The starting design was a 115-residue nanobody modelled against a bacterial cysteine methyltransferase. It sat on a mostly helical patch of the target, using all three of its binding loops (CDR1 to CDR3) and a little of its framework.

Target sequence: MSFFKEVYRVVKKIPKGKVLSYGQVAAMLGNPRAARQVGWALNGLQKSEKGMTETPWWRVVNKVGYLSIRGDDPTVKFLQRELLEKEGIKVSEEMVVDMDVYGWRQ

Starting nanobody: QVQLQESGGGLVQAGGSLRLSCAVSGIPVSSLMIYWYRQAPGKQRELVAIIIGDDIQVYADSAKGRFTISRDNTKNTVYLQMDNLKPEDTAVYYCNARHGDNEYWGQGTQVTVSS

Predicted structure:
């Protein structure tokens, strides 16, 4: 099983209305230092309609709750915010999610 | 080979409506992620709307409540219905498609809204 496929499995477990950080996903895979590689796997989903819709990549944020997927690309940030808000997750004007409220506690 | 062609732009009075089309050839439109952008003279290009699959339609704040993005898989075409147009909507409108590592742009269609 590739590391990317393992990332997608973990991300699919995040419930609607909850988020994890990249580091938390990496830790769940037994590789807590692989947060950057988790980001690379989620960026790979953005290459197809299926990848974008079947795996809830929008539920992964950085450790302080900032929407950082694909760096600061405004289009991807906007899409992530809209998808999170459709799930009832509040996103601040600074593009930050309150991890104490919305963080998934496994 | 994938090609995108916008049409439906033109001159319209404020309060009027236009429907823009983005005709796609070379690939099923259902496999694409489609973005509408616009650019007014001297301004940065801005996002207007996104359609991905059957379930994702999202709009920039400037478009919410007035614009509707949709697609027709049998005509392989994406539409942007623009209602209650305002002079600030004057711009060239571009469709953008993404598939894999590839990004495709149309040539743009001019929308001019007179007061």
């Amino acid at each position: 099983m590739s590391f990317f496929k393992e990332v997608y499995r973990v991300v699919k477990k995040i419930p609607k209305g909850k988020v994890l950080s990249y580091g938390q996903v990496a830790a769940m895979l037994g590789n807590p230092r692989a947060a950057r590689q988790v980001g690379w796997a989620l960026n790979g989903l953005q290459k197809s309609e299926k990848g974008m819709t079947e795996t809830p990549w929008w539920r992964v944020v950085n450790k302080v709750g900032y929407l950082s997927i694909r760096g600061d690309d405004p289009t991807v940030k906007f899409l992530q915010r809209e998808l999170l808000e459709k799930e009832g997750i509040k996103v601040s004007e600074e593009m930050v999610v309150d991890m104490d409220v919305y963080g998934w506690r496994q | 080979q994938v090609q995108l062609q916008e049409s439906g732009g033109g001159l319209v009075q404020a309060g009027g409506s236009l429907r823009l089309s983005c005709a796609v050839s070379g690939i099923p439109v259902s496999s694409l992620m489609i973005y509408w952008y616009r650019q007014a003279p001297g301004k940065q290009r801005e996002l207007v709307a996104i359609i991905i699959g059957d379930d994702i339609q999202v709009y920039a704040d400037s478009a919410k409540g007035r614009f509707t993005i949709s697609r027709d898989n049998t005509k392989n075409t994406v539409y942007l219905q623009m209602d209650n147009l305002k002079p600030e909507d004057t711009a060239v409108y571009y469709c953008n498609a993404r598939h894999g590592d590839n990004e495709y742009w149309g040539q743009g269609t001019q929308v001019t809204v007179s007061s």

Residues are numbered sequentially along each chain, without an antibody numbering scheme. In the binder's CDR2, I50, I52, I56 and V58 lay against a largely hydrophobic surface that included target M52, F78, L79 and L83. In CDR1, M33 nestled among target K47, S48, E49 and M52, while Y35 rested on target T75. CDR3 held target K47 through a backbone hydrogen bond from G100 and a salt bridge from D101. From the framework, L47 touched target F78 and K64 paired with target E82.

Each step made one edit to the best design so far, called the baseline. All the structures and outcomes described here were predicted by computation, and none was measured.

The first step was I56M in CDR2, where the isoleucine leaned on target T53 and L83. The edit was predicted to be affinity-neutral, and the baseline stayed as it was. Methionine kept both contacts and also reached target W58, while binder I52 picked up target T53. However, binder D61 now sat near target E82, and repulsion between the two acids may have offset the extra packing.

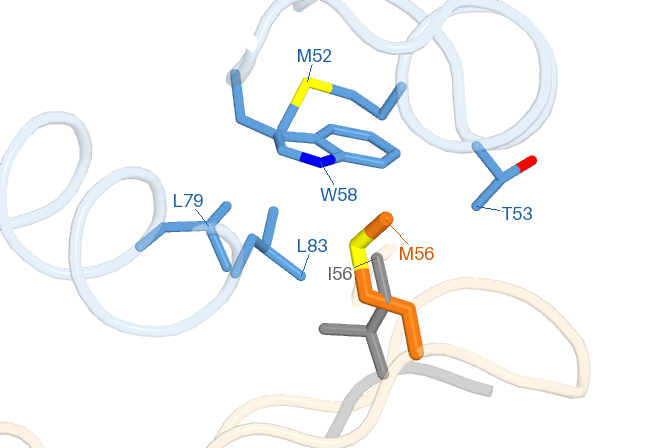
I56M, with the old side chain in gray, the new one in orange, and target M52, T53, W58, L79 and L83 in blue. Only one of the repeated predictions is pictured each time, with dashes for its possible hydrogen bonds; the text counts only contacts that most of the models share.

Next door, Q57I replaced a glutamine whose backbone formed a hydrogen bond with target K86. The computed verdict was a gain, and Q57I entered the baseline. The backbone bond was unchanged, so the contacts do not explain the improvement. One possibility is that isoleucine, hydrophobic and branched at its beta carbon, steadied this part of CDR2 in an extended shape.

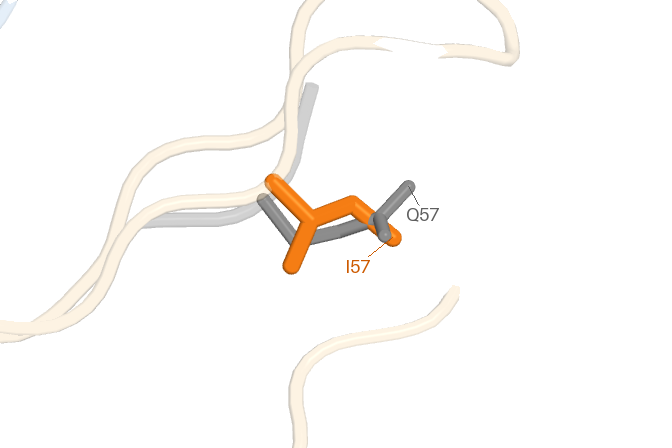
Q57I in CDR2, with no target residue near enough to draw.

In CDR3, H99K changed a histidine that only grazed target K47. For predicted binding, the variant was on par with the baseline and was not kept. Lysine made the same glancing contact, and binder M33 added one with target E49. Position 99 was probably too peripheral for the new charge to matter.

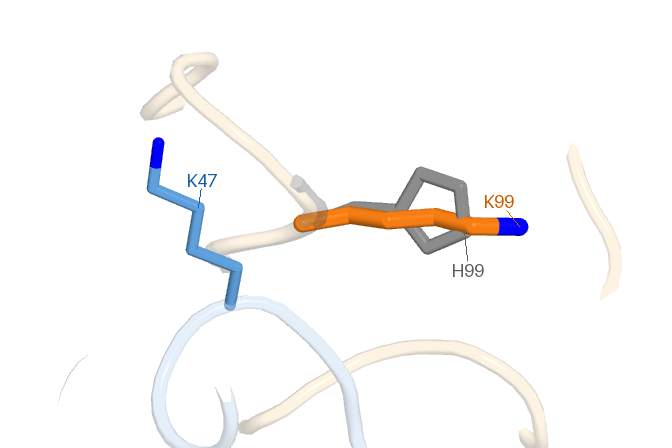
H99K beside target K47.

M33L altered the CDR1 methionine, which in the current baseline lay against target Q46, K47, S48 and M52. The variant showed a large loss of predicted affinity and was discarded. Leucine touched target S48, E49 and M52 but no longer met Q46 or K47. Its shorter, forked side chain seemingly lacked the reach this site called for.

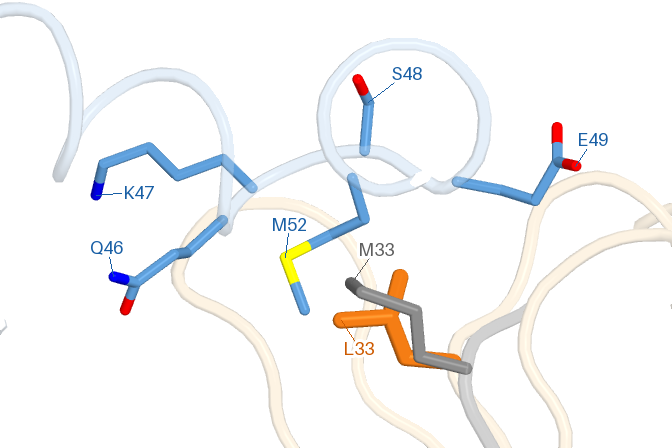
M33L among target Q46, K47, S48, E49 and M52.

I57M returned to position 57, where isoleucine met target K86 through its backbone. The modelled effect on binding was negative, so isoleucine stayed. Methionine preserved the hydrogen bond, which suggests that the difference lay within the binder, perhaps in a flexible side chain giving CDR2 less support.

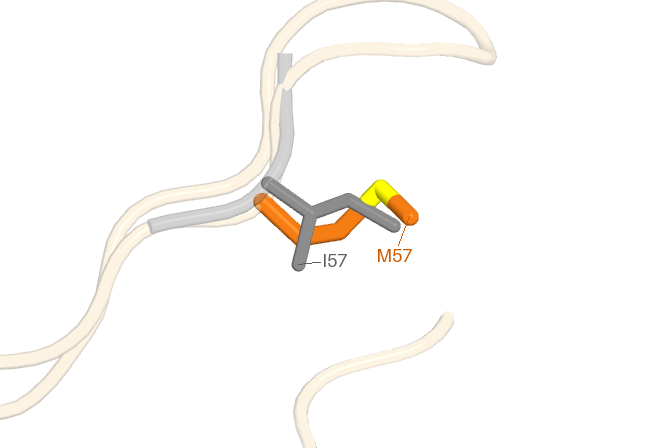
I57M, with no target residue within drawing range.

I57T swapped the same isoleucine, with its backbone bond to target K86, for a smaller, polar residue. This edit was predicted to be strongly affinity-reducing and was dropped. The bond survived again, but binder I50 lost its contact with target L79, while binder M33 gained one with target E49. Threonine is also beta-branched, so branching alone was apparently not enough. Of the four residues seen here, only isoleucine combined it with hydrophobic bulk.

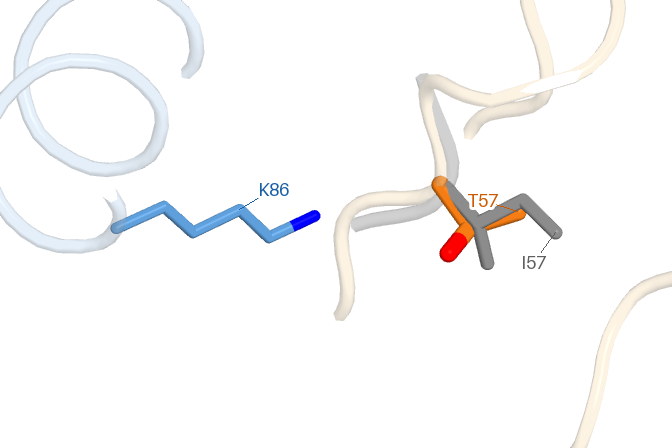
I57T near target K86.

I50M put a longer, unbranched side chain in place of the CDR2 isoleucine resting on target L79. The computed verdict was a heavy loss, and the baseline held. The variant could not be placed on the target reliably, leaving no new contacts to interpret. Since both residues are hydrophobic, the position may depend on isoleucine's compact shape.

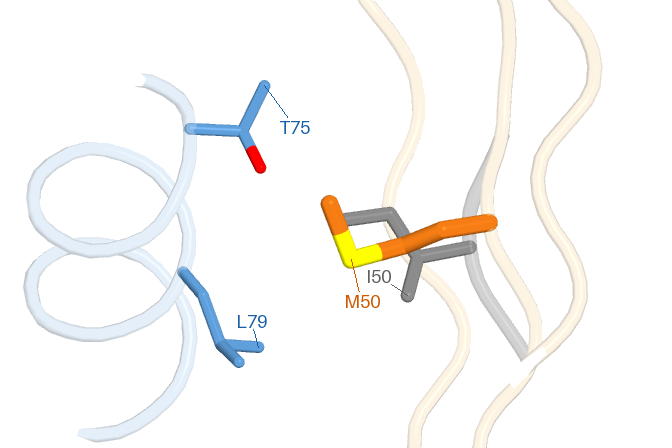
I50M with target T75 and L79.

I50R then brought a positive charge to that same contact with target L79. In predicted binding, it left the nanobody far inferior to the baseline and was rejected. Once more, no dependable binding arrangement emerged. Arginine shares methionine's drawback of a long, flexible chain, and burying its charge against a leucine would probably add a further cost.

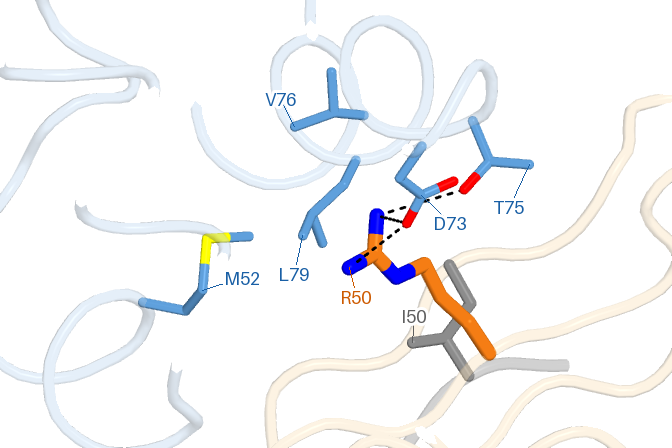
I50R with target M52, D73, T75, V76 and L79.

Back in CDR1, Y35W enlarged the aromatic ring that sat on target T75. Predicted affinity was about level, and tyrosine was retained. Tryptophan kept the packing and added a hydrogen bond to T75. Binder Y37 and R98 gained contacts with target D73, and binder M33 with target E49, but binder I50 came away from target L79. The larger ring may simply have traded one set of interactions for another.

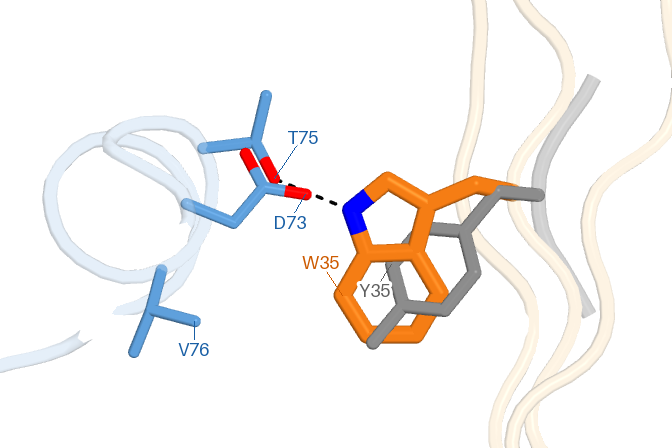
Y35W beside target D73, T75 and V76.

G53N added a side chain to a CDR2 glycine that lightly brushed target E49. The modelled effect on binding was sharply negative, and glycine stayed. The predicted complex was too uncertain to show why. There may have been no room for asparagine, or the loop may have needed a backbone shape that glycine adopts more easily.

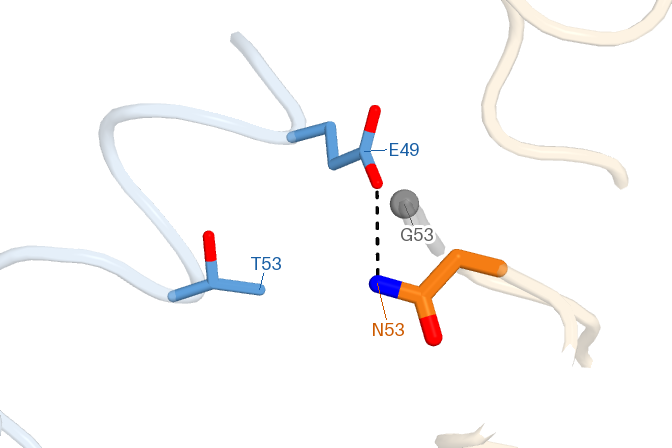
G53N with target E49 and T53.

Two residues along, D55T replaced an aspartate that had no consistent contact with the target. The edit was predicted to be affinity-enhancing and joined Q57I in the baseline. Threonine only skimmed target T53, which seems too little to account for the gain. Removing a negative charge from a loop that passed near target E49 might have helped, as might a change in the loop's own preferred shape.

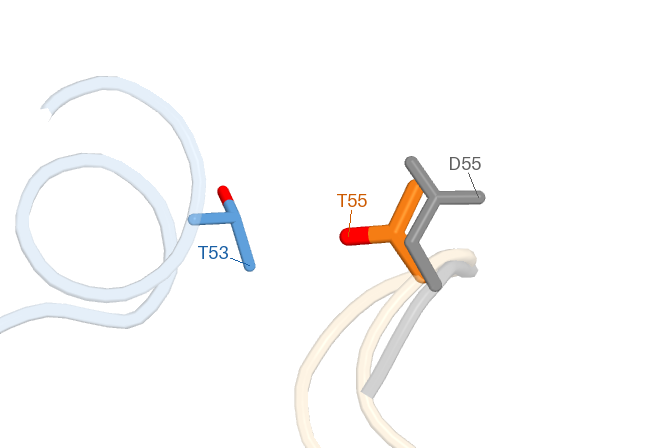
D55T next to target T53.

H99K came up again on this updated baseline, where the histidine still made only a faint contact with target K47. The computed verdict was neutral, and the edit was left out. As before, lysine stayed at the fringe of K47 and binder M33 gained target E49, reinforcing the impression that this side chain contributed little.

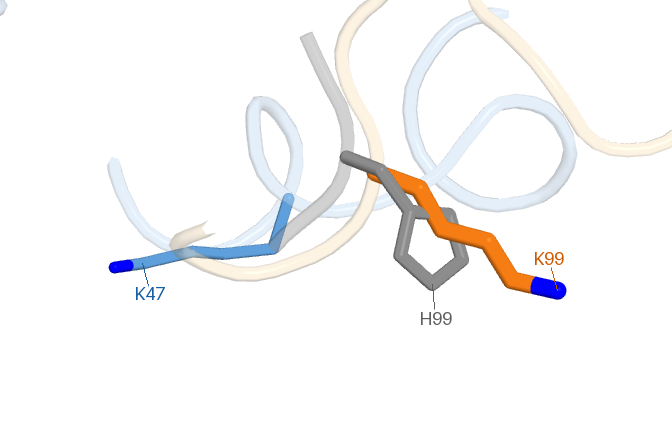
H99K on the updated baseline, with target K47.

D101N removed the charge from the CDR3 aspartate that lay against target K47 and formed a salt bridge with it. In expected binding, the variant roughly matched the baseline, which went unchanged. Asparagine made a hydrogen bond to K47 instead. Salt bridges exposed to water often yield little net energy, which could be why a neutral partner served about as well.

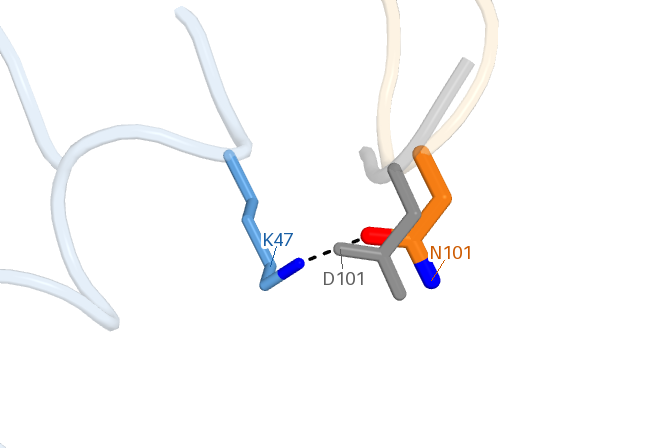
D101N facing target K47.

M33K placed a lysine where the CDR1 methionine touched target Q46, K47, S48 and M52. The variant gained predicted affinity and became the baseline, carrying Q57I and D55T with it. Lysine donated a hydrogen bond to the backbone of target Q46 and formed a salt bridge with target D73, which lost its bridge to binder R98. Binder Y35 now also packed against D73 and hydrogen-bonded to it, and binder I50 gained target F78. Lysine is long and unbranched like methionine, so it plausibly supplied the reach that leucine lacked, along with a charged tip suited to these polar partners.

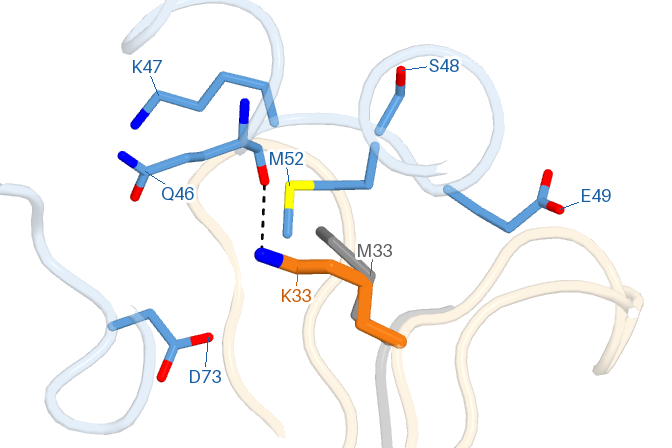
M33K among target Q46, K47, S48, E49, M52 and D73.

I52L shifted the branch point of a CDR2 side chain that pressed against target E49 and M52. The modelled effect on binding was strongly negative, and the edit was not adopted. Leucine kept M52 but lost E49, although binder K33 and the backbone of binder G53 both picked up that glutamate. Those new contacts apparently could not replace isoleucine's fit, even though the two side chains contain exactly the same atoms.

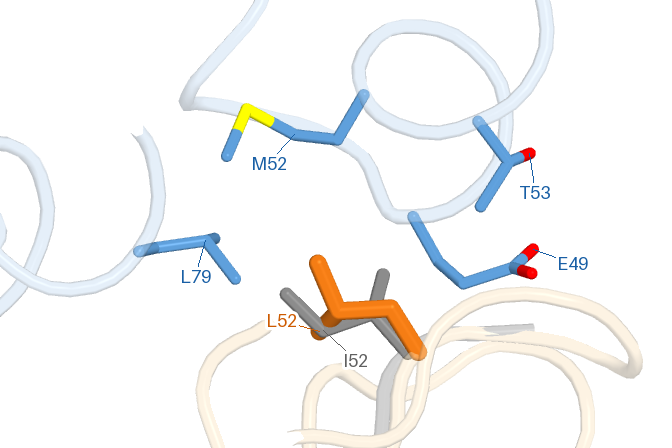
I52L with target E49, M52, T53 and L79.

D101N was then repeated, with the aspartate now bridging to target K47 while also lying near the negatively charged target D72. The prediction was again affinity-neutral, so aspartate remained. Asparagine hydrogen-bonded to K47 and removed the like-charge pairing. Giving up an attraction and a repulsion together may have roughly cancelled out.

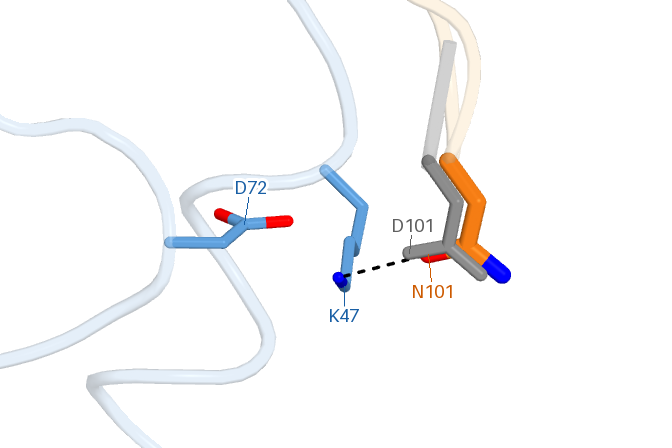
D101N with target K47 and D72.

L32F introduced an aromatic ring at a CDR1 leucine that had only marginal contact with target E49. The computed verdict was a loss, and leucine was kept. Phenylalanine touched E49 just as lightly, so the interface offered no clear explanation. The ring may have fitted less comfortably within the nanobody itself.

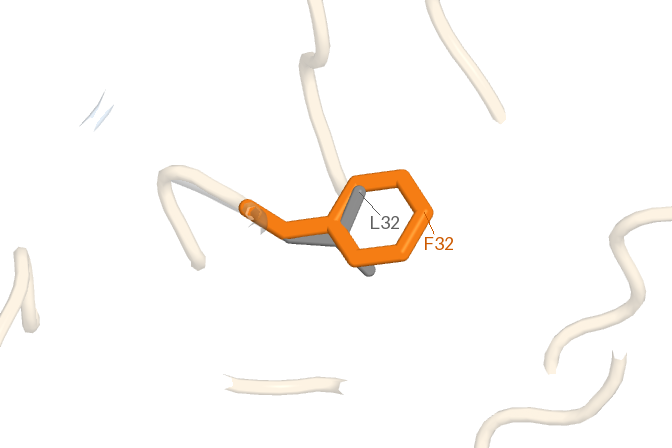
L32F in CDR1, with no target residue close enough to appear.

Earlier in the same loop, P28A replaced a proline that made no lasting contact with the target. Predicted binding was comparable to the baseline, and the edit was not carried forward. Alanine also stayed clear of the target, though binder K33 added a contact with target M52. The loop did not appear to rely on proline's rigidity here.

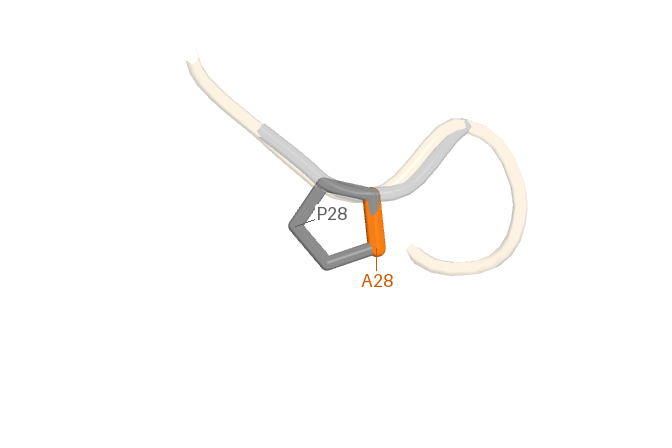
P28A in CDR1, too far from the target for any of its residues to be drawn.

R98F exchanged the CDR3 arginine lying against target D73 for a phenylalanine. Predicted affinity fell steeply, and the baseline stood. No trustworthy placement was found for this variant, so any reason is tentative. A rigid, nonpolar ring would probably be a poor neighbor for the acidic target loop containing D72 and D73, which arginine's positive charge complemented.

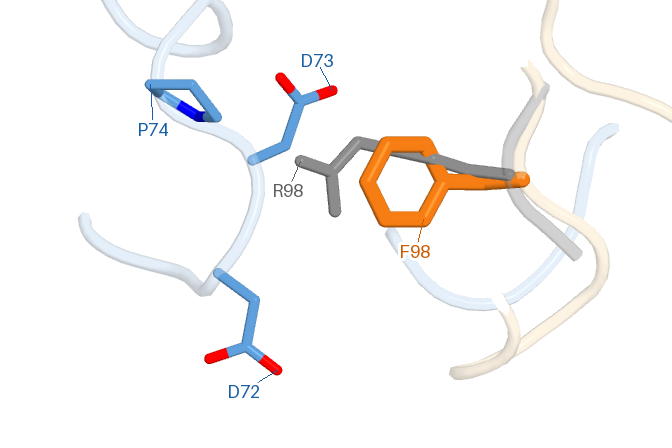
R98F laid onto the earlier design's pose, with target D72, D73 and P74.

The best design overall was therefore M33K/D55T/Q57I. It was predicted to bind far better than the starting nanobody, and its interface was modelled with confidence.

Final nanobody: QVQLQESGGGLVQAGGSLRLSCAVSGIPVSSLKIYWYRQAPGKQRELVAIIIGDTIIVYADSAKGRFTISRDNTKNTVYLQMDNLKPEDTAVYYCNARHGDNEYWGQGTQVTVSS

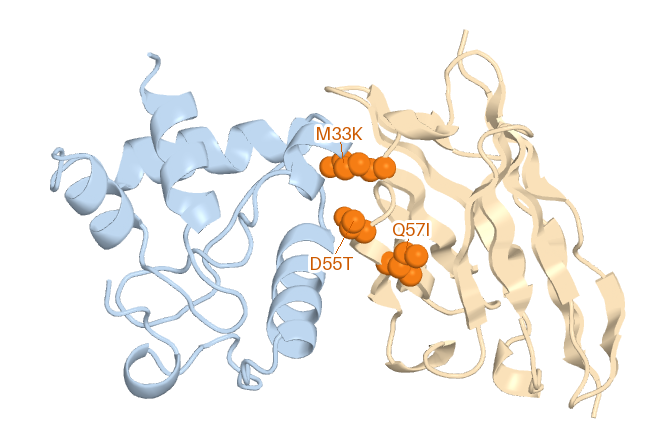
The whole final complex, with the target in pale blue, the binder in pale orange and the side chains that differ from the start as orange spheres.

For this target, the predictions favor a closely fitted hydrophobic center with polar partners beside it. Binder L47, I50, I52, I56 and V58 cover the helical surface around target M52, F78, L79 and L83. Isoleucine is preferred at binder positions 50 and 52, while position 56 also accepts methionine. Nearby, the models favor glycine at 53, threonine over aspartate at 55 and isoleucine at 57, even though these residues meet the target only lightly or through the backbone.

On the polar side, they favor a long, positively charged lysine at binder position 33 to reach target Q46 and D73, an aromatic residue able to hydrogen-bond at 35, and arginine at 98 beside the acidic loop. Target K47 is served by the backbone of binder G100 and by either aspartate or asparagine at 101, while binder K64 pairs with target E82. The changes they argue against in the binder are long side chains at 50, leucine at 33 or 52, asparagine at 53, methionine or threonine at 57, and phenylalanine at 32 or 98. Several of those look conservative on paper, but on this surface the exact shape of a side chain seems to count as much as its chemical class.